# Reading a nanobody interface on a DUF86 protein

The target is a DUF86 domain-containing protein from Planctomycetota, and the sequence shown may be a single domain of it. The site is mostly helical, with a few loop residues, and mixes hydrophobic and charged side chains.

Target sequence: MNPEDQIRLRHMLDAAMEIQQYAQSSIRQDLNRDKKLVHSLVRLLEIIGKAASQTSKQLRDNVPSIPWPVLIGMRNRLIHAYFSINLDVVWSTSTEDIPPLIEELSKLFNKHYENNQ

Starting nanobody (VHH): EVQLVESGGGLVQPGGSLRLSCTASGMGFNIISMGWYRQAPGNQRELAATITGLRFPKYADSVKGRFTISRDKNTVYLQMNSLKPEDTAVYYCHLRLRNPGSIEEEYWGQGTQVTVSS

Here is the predicted structure of the unmutated complex.
């Protein structure tokens, strides 16, 4: 695994873990009133999408268990017409998709340690 | 109104393959996940496979490596390879969605029989 891909994967994992922390202490209704929480989740989700877009094709081809095209399109999923945030998508992505993403990213770091010894 | 249209299933020999499909009809909702649960006679209904909005699959341990779930828009597919007699069950399509107003709902198909026997 090249160093640039390693950096991108770390950014994705760190952002995903922070999302999980925020989501675990929240309920869906909190997004209706807590703009800081919403902006934090959106920002972290966008960081994941941006980092995914910066990974090499070789990495993406070798790790098909991660849905790279969907992650790269993260911003489009979160924003409705006229730049409004889709709170339902923000919530479902943060609570349903982030835990399995963390699992897959964590597996890559275990493989990386083995290969690097 | 949300409706689930299931297809596939049937009788197959051990080692064979089947492909299930399920289409969710309706408008104005966000799909959280789609997939299949299965229930053999005398057993509780159990997860076989689900797939999320970002297309993350989750499989029961008993089917990992043999079943593949995929999704195209509102249709979910389950490719079942290397089928074993213990895969014999009714497979129920399962849909979790969120309506406007933050209401999460779930829907179940009528079930599709899969029978694996020699």

All structures and outcomes here are computed, so any statement about binding is a prediction, not a measurement. Numbering runs sequentially along each chain and follows no antibody scheme. Every mutant is made from the current lead, the best design so far, and compared with it. Replacements are always in the nanobody.

## The CDR2 loop and its neighbors

Problem: The starting design is the current lead. How does G53P + F56E in CDR2 compare?

Solution: The mutant scores far below it and has no reliable pose. In the lead, binder Phe56 rests against target Pro67, Asp97, Pro100 and Leu101, while Gly53 only grazes target Arg77 and Asp97. Glutamate would bring charge into a largely hydrophobic patch, and proline would restrict the loop's backbone. Either could be responsible.

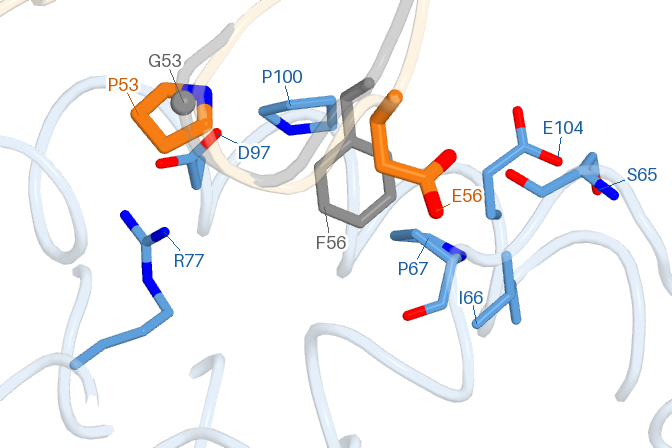
G53P + F56E overlaid on the lead's pose near target Pro67, Arg77, Asp97 and Pro100, with old side chains gray, new ones orange and target residues blue. Throughout, dashed lines are the polar contacts of just the one model drawn; the discussion ignores those that don't recur across predictions.

Problem: What follows from L54E + R98H, in CDR2 and CDR3?

Solution: The calculation strongly disfavors the pair, and the complex becomes uncertain. Binder Leu54 normally lies against target Val70, Arg77, Thr93 and Asp97, and its backbone hydrogen-bonds to that aspartate. An acid may suit this partly nonpolar spot poorly. Binder Arg98, beside target Arg28 and Asp88, changes too, so the cause is unresolved.

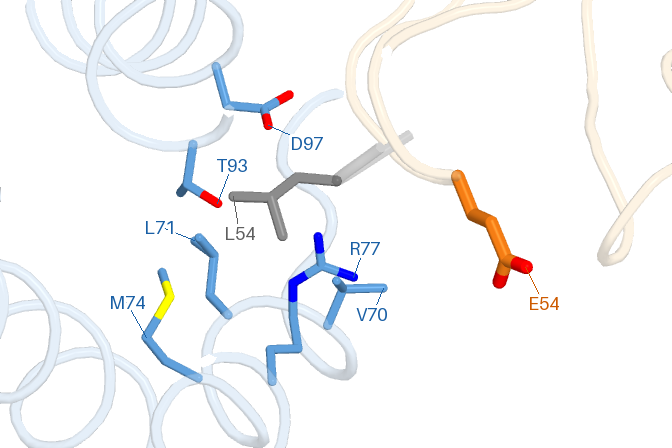
L54E superposed on the lead's pose among target Val70, Met74, Arg77, Thr93 and Asp97.

Problem: How does the design respond to N30K + G53R, in CDR1 and CDR2?

Solution: It scores below the current lead, with no dependable placement on the target. Binder Asn30 sits at the fringe of target Asn86, Asp88 and Val89, and Gly53 is similarly peripheral. Both become long and positively charged, but those faint original contacts do not explain the loss.

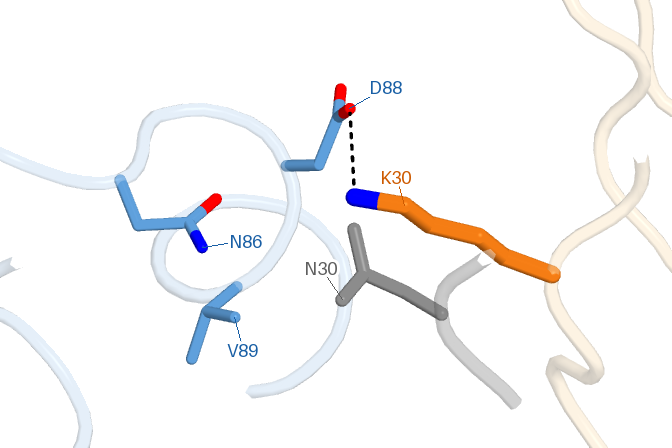
N30K beside target Asn86, Asp88 and Val89.

Problem: What happens with the smaller side chains of L54V + R98S?

Solution: This mutant is disfavored, and its pose is unsettled. Valine keeps binder position 54 hydrophobic but may not reach target Val70 and Thr93 as leucine does. Serine removes the charge near target Arg28, along with most of the side chain that meets target Asp88. The two effects cannot be separated.

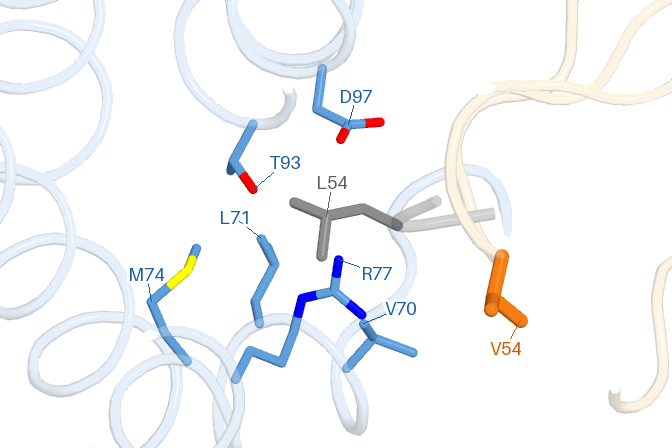
L54V placed on the lead's pose near target Val70, Leu71, Met74 and Thr93.

Problem: L54Y + F56A moves the aromatic ring along CDR2. What is the result?

Solution: The mutant falls far below the current lead and cannot be positioned with confidence. Alanine gives up the ring that covers target Pro67, Pro100 and Leu101, while tyrosine may fit badly into leucine's place by target Val70. A ring at one position apparently cannot stand in for a ring at the other.

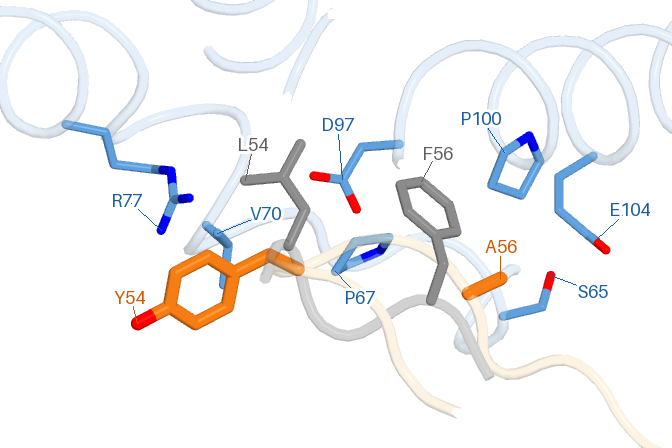
L54Y + F56A overlaid on the lead's pose, with target Pro67, Val70, Arg77, Asp97 and Pro100.

Problem: What does G53E do alone?

Solution: The calculation disfavors it and yields no trustworthy pose. Binder Gly53 lies near both target Arg77 and Asp97, so glutamate could meet attraction or repulsion. The result suggests that repulsion, or the loss of glycine's flexibility, prevails.

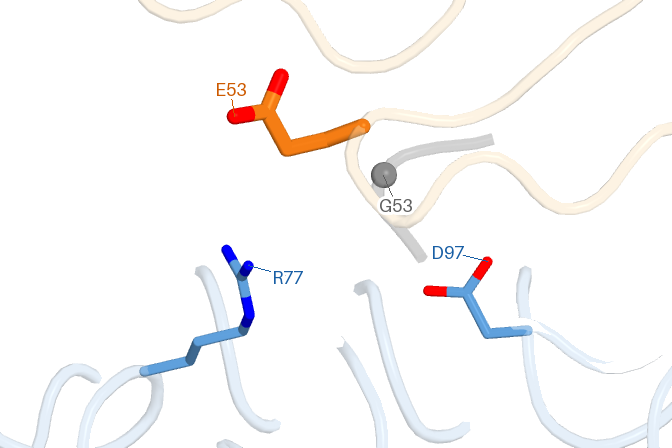
G53E near target Arg77 and Asp97.

## CDR3 and the charged surface

Problem: How does N30S + S102E, in CDR1 and CDR3, fare?

Solution: It scores below the current lead, and its placement is doubtful. Binder Ser102 touches target Arg28, which might seem a good partner for glutamate, but target Asp88 is also close and could repel it. Shortening binder Asn30, near the same aspartate, may contribute as well.

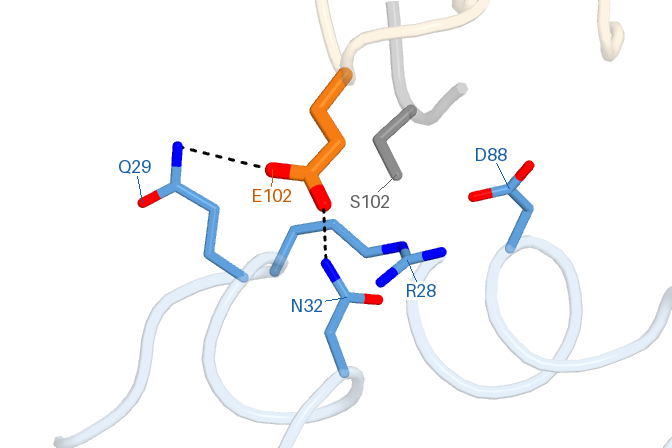
S102E with target Arg28, Gln29, Asn32 and Asp88.

Problem: What is the effect of L54D + R96S, in CDR2 and CDR3?

Solution: The pair is heavily disfavored, leaving no credible model of the complex. Serine cannot form the salt bridge that binder Arg96 makes with target Glu96. Aspartate, meanwhile, replaces the nonpolar Leu54 with a negative charge next to target Asp97. Both are plausible costs.

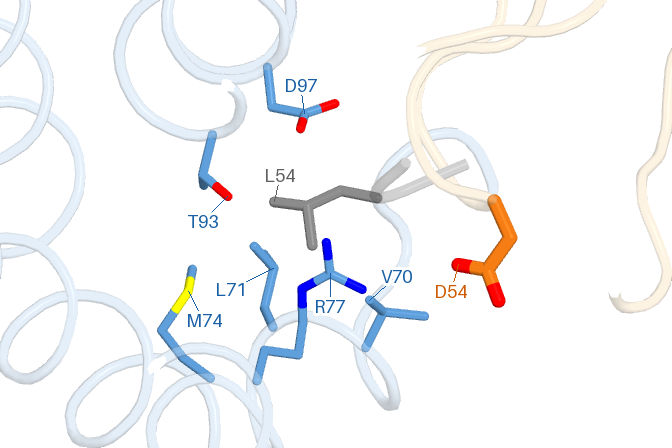
L54D superposed on the lead's pose near target Val70, Arg77, Thr93 and Asp97.

Problem: Where does I32K + S102L, in CDR1 and CDR3, place the design?

Solution: It scores below the current lead and lacks a well-defined pose. Binder Ile32 leans on target Glu96, so lysine offers a complementary charge, but at the cost of a compact hydrophobic contact. Leucine adds bulk and removes a hydroxyl where Ser102 meets target Arg28. Neither replacement can be blamed alone.

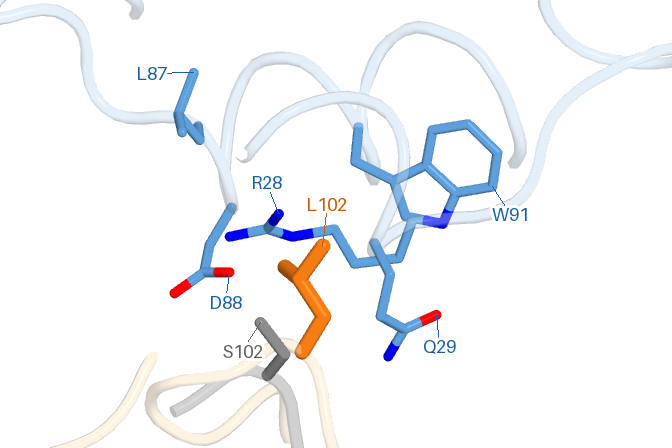
S102L placed on the lead's pose beside target Arg28, Asp88 and Trp91.

Problem: What comes of the single CDR3 replacement R98L?

Solution: The mutant scores far above the starting design and becomes the current lead. Binder Arg98 holds a positive charge close to target Arg28. Leucine removes it while keeping the contact with target Asp88, and binder Ser102 gains a hydrogen bond to that aspartate. Relief of repulsion is the likely explanation. The earlier histidine and serine here each came with a replacement of Leu54, which may have masked any benefit.

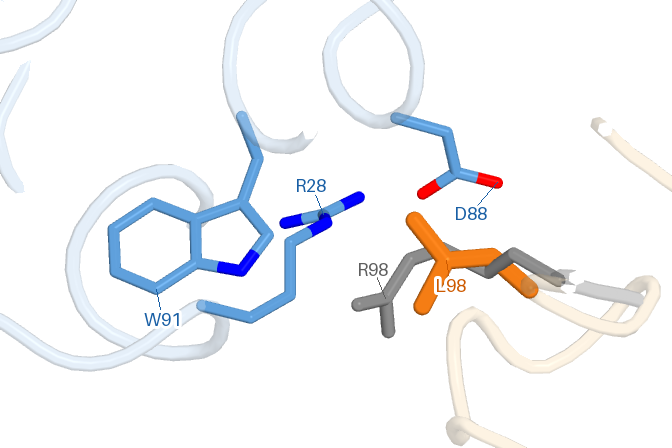
R98L among target Arg28, Asp88 and Trp91.

## CDR2 and the helical face

Problem: With Leu98 in place, how does I31L + G53R, in CDR1 and CDR2, compare?

Solution: The calculation favors it, and both replacements carry forward. Binder Arg53 now lies against target Val89, a contact glycine lacks. Leu31 just brushes target Ser92, whereas Ile31 has no consistent partner. The credit cannot be divided. G53R also appears in a disfavored mutant, with N30K and Arg98, so its value may depend on its companions.

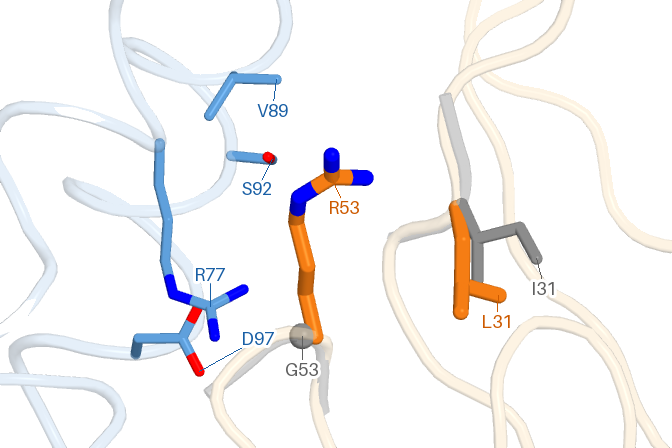
I31L + G53R near target Arg77, Val89, Ser92 and Asp97.

Problem: F56L exchanges one hydrophobic CDR2 side chain for another. How does it score?

Solution: It drops far below the current lead, and the pose becomes unreliable. This isolates binder position 56. Leucine probably cannot match the broad, flat ring spread over target Pro67, Pro100 and Leu101, and prolines often pair well with aromatic faces. That reading also fits the mutants carrying glutamate or alanine here.

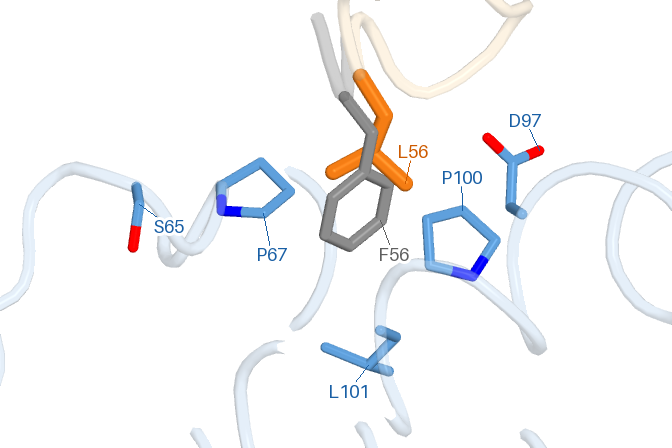
F56L with target Pro67, Asp97, Pro100 and Leu101.

Problem: What does R53L do in the same loop?

Solution: It is disfavored by the calculation. Binder Arg53's contact with target Val89 gives way to glancing approaches to target Arg77, Val89, Ser92, Thr93 and Asp97. Arginine's reach, and perhaps its charge near that aspartate, seems to suit the position better than a shorter nonpolar branch.

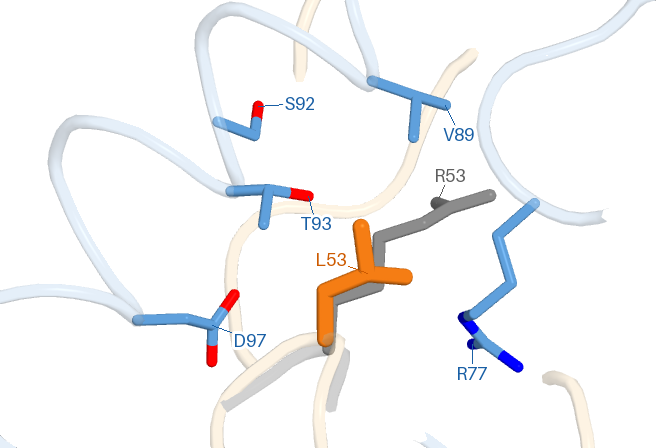
R53L amid target Arg77, Val89, Ser92, Thr93 and Asp97.

Problem: R55L + G101R removes an arginine from CDR2 and adds one to CDR3. What follows?

Solution: The mutant scores above the current lead and takes its place. Binder Arg55 sits near the like charge of target Arg77, whereas Leu55 settles against target Val70. Position 101 has no lasting target contact as either glycine or arginine. Trading repulsion for hydrophobic contact is a reasonable explanation, although R55L is not tested alone.

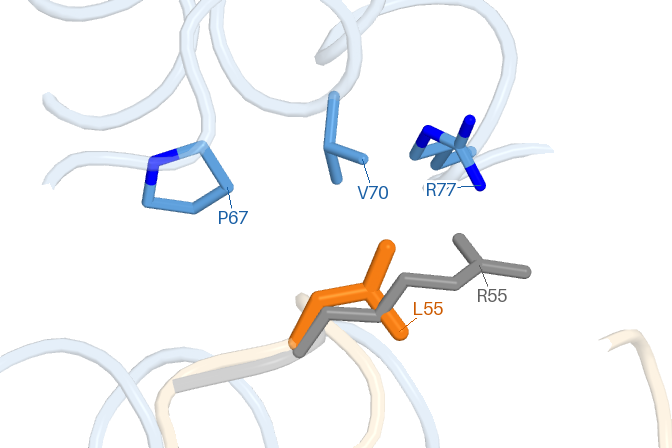
R55L beside target Pro67, Val70 and Arg77.

## CDR3 and its surroundings

Problem: How does L97N in CDR3 affect the design?

Solution: The calculation strongly disfavors it. Neither leucine nor asparagine at binder position 97 makes steady contact with the target, yet the interface shifts. Binder Asn30 loses hydrogen bonds it has in the lead to target Asn86 and Asp88, while binder Arg53 gains one to target Ser92. Leu97 may therefore support the shape of the binding loops from within.

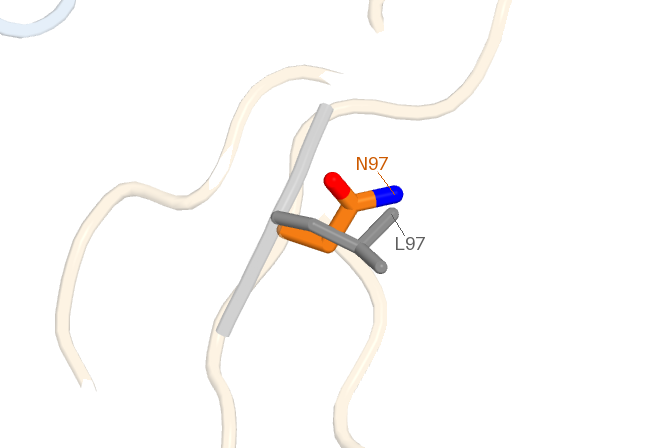
L97N, with no target residue close enough to be drawn.

Problem: What is the outcome of P57T + L98F, in CDR2 and CDR3?

Solution: The pair is favored and becomes the current lead. Binder Phe98 keeps leucine's contact with target Asp88 and extends to target Arg28 and Trp91, both suitable neighbors for an aromatic ring. Binder Ile32 picks up target Ser92, while binder Ser102 loses its packing against target Arg28. Position 57 stays out of regular contact. The ring is the more visible explanation, but an effect of threonine on the loop remains possible.

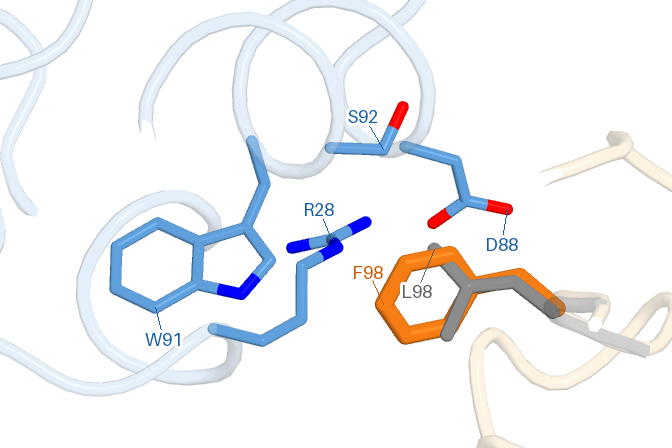
L98F with target Arg28, Asp88, Trp91 and Ser92.

Problem: How does I32V + F98Y, in CDR1 and CDR3, compare?

Solution: It scores about level with the current lead, which is retained. Binder Tyr98 keeps the ring's contacts and adds a hydrogen bond to target Trp91. Binder Val32 still meets target Glu96 but no longer reaches target Ser92. These changes may cancel, or both may matter little.

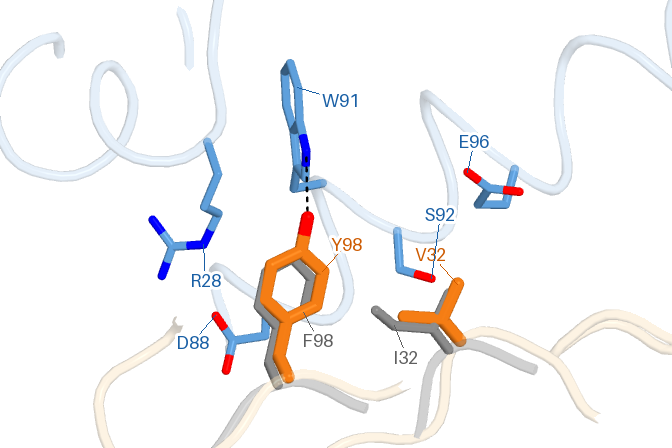
I32V + F98Y near target Arg28, Asp88, Trp91, Ser92 and Glu96.

## The whole interface

The best design carries I31L + G53R + R55L + P57T + R98F + G101R. It scores far above the start, and its interface is predicted with confidence.

Final nanobody: EVQLVESGGGLVQPGGSLRLSCTASGMGFNLISMGWYRQAPGNQRELAATITRLLFTKYADSVKGRFTISRDKNTVYLQMNSLKPEDTAVYYCHLRLFNPRSIEEEYWGQGTQVTVSS

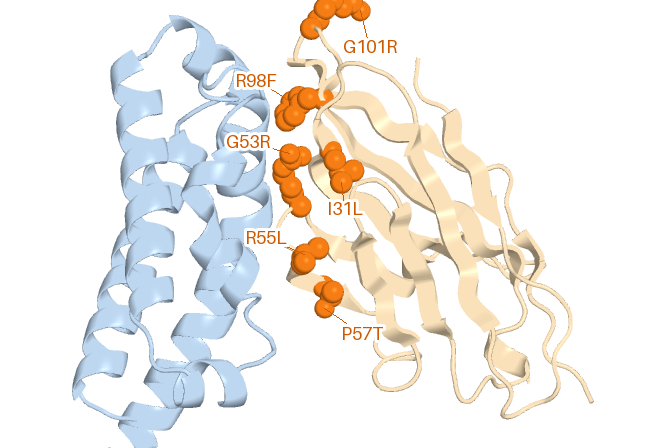
The final complex, with the target pale blue, the binder pale orange and side chains that differ from the start as orange spheres.

In CDR2, the predictions favor a hydrophobic core anchored by hydrogen bonds. Binder Phe56 covers target Pro67, Pro100 and Leu101, and Leu54 fits against target Val70, Met74 and Thr93, with Leu55 alongside at Val70. Binder Thr52 and the Leu54 backbone hydrogen-bond to target Asp97. At position 53, arginine reaching target Val89 is preferred to leucine.

In CDR3, they favor an uncharged side chain at binder position 98, with phenylalanine or tyrosine against target Arg28, Asp88 and Trp91 in the top-scoring designs. Around it, the best model keeps binder Arg96 paired with target Glu96, Ser102 hydrogen-bonded to target Arg28 and Asp88, Asn30 bonded to target Asn86 and Asp88, and Ile32 against target Ser92 and Glu96. None of these surrounding residues is tested alone.

The predictions argue against positive charge at binder position 98 and probably at 55, where it faces target arginines. They also disfavor an acid at 53, loss of the ring at 56, and a polar replacement for Leu97, even though that residue has no steady target contact. Every mutant that alters Leu54 is disfavored too, though always alongside a second replacement, so keeping that leucine is the cautious choice.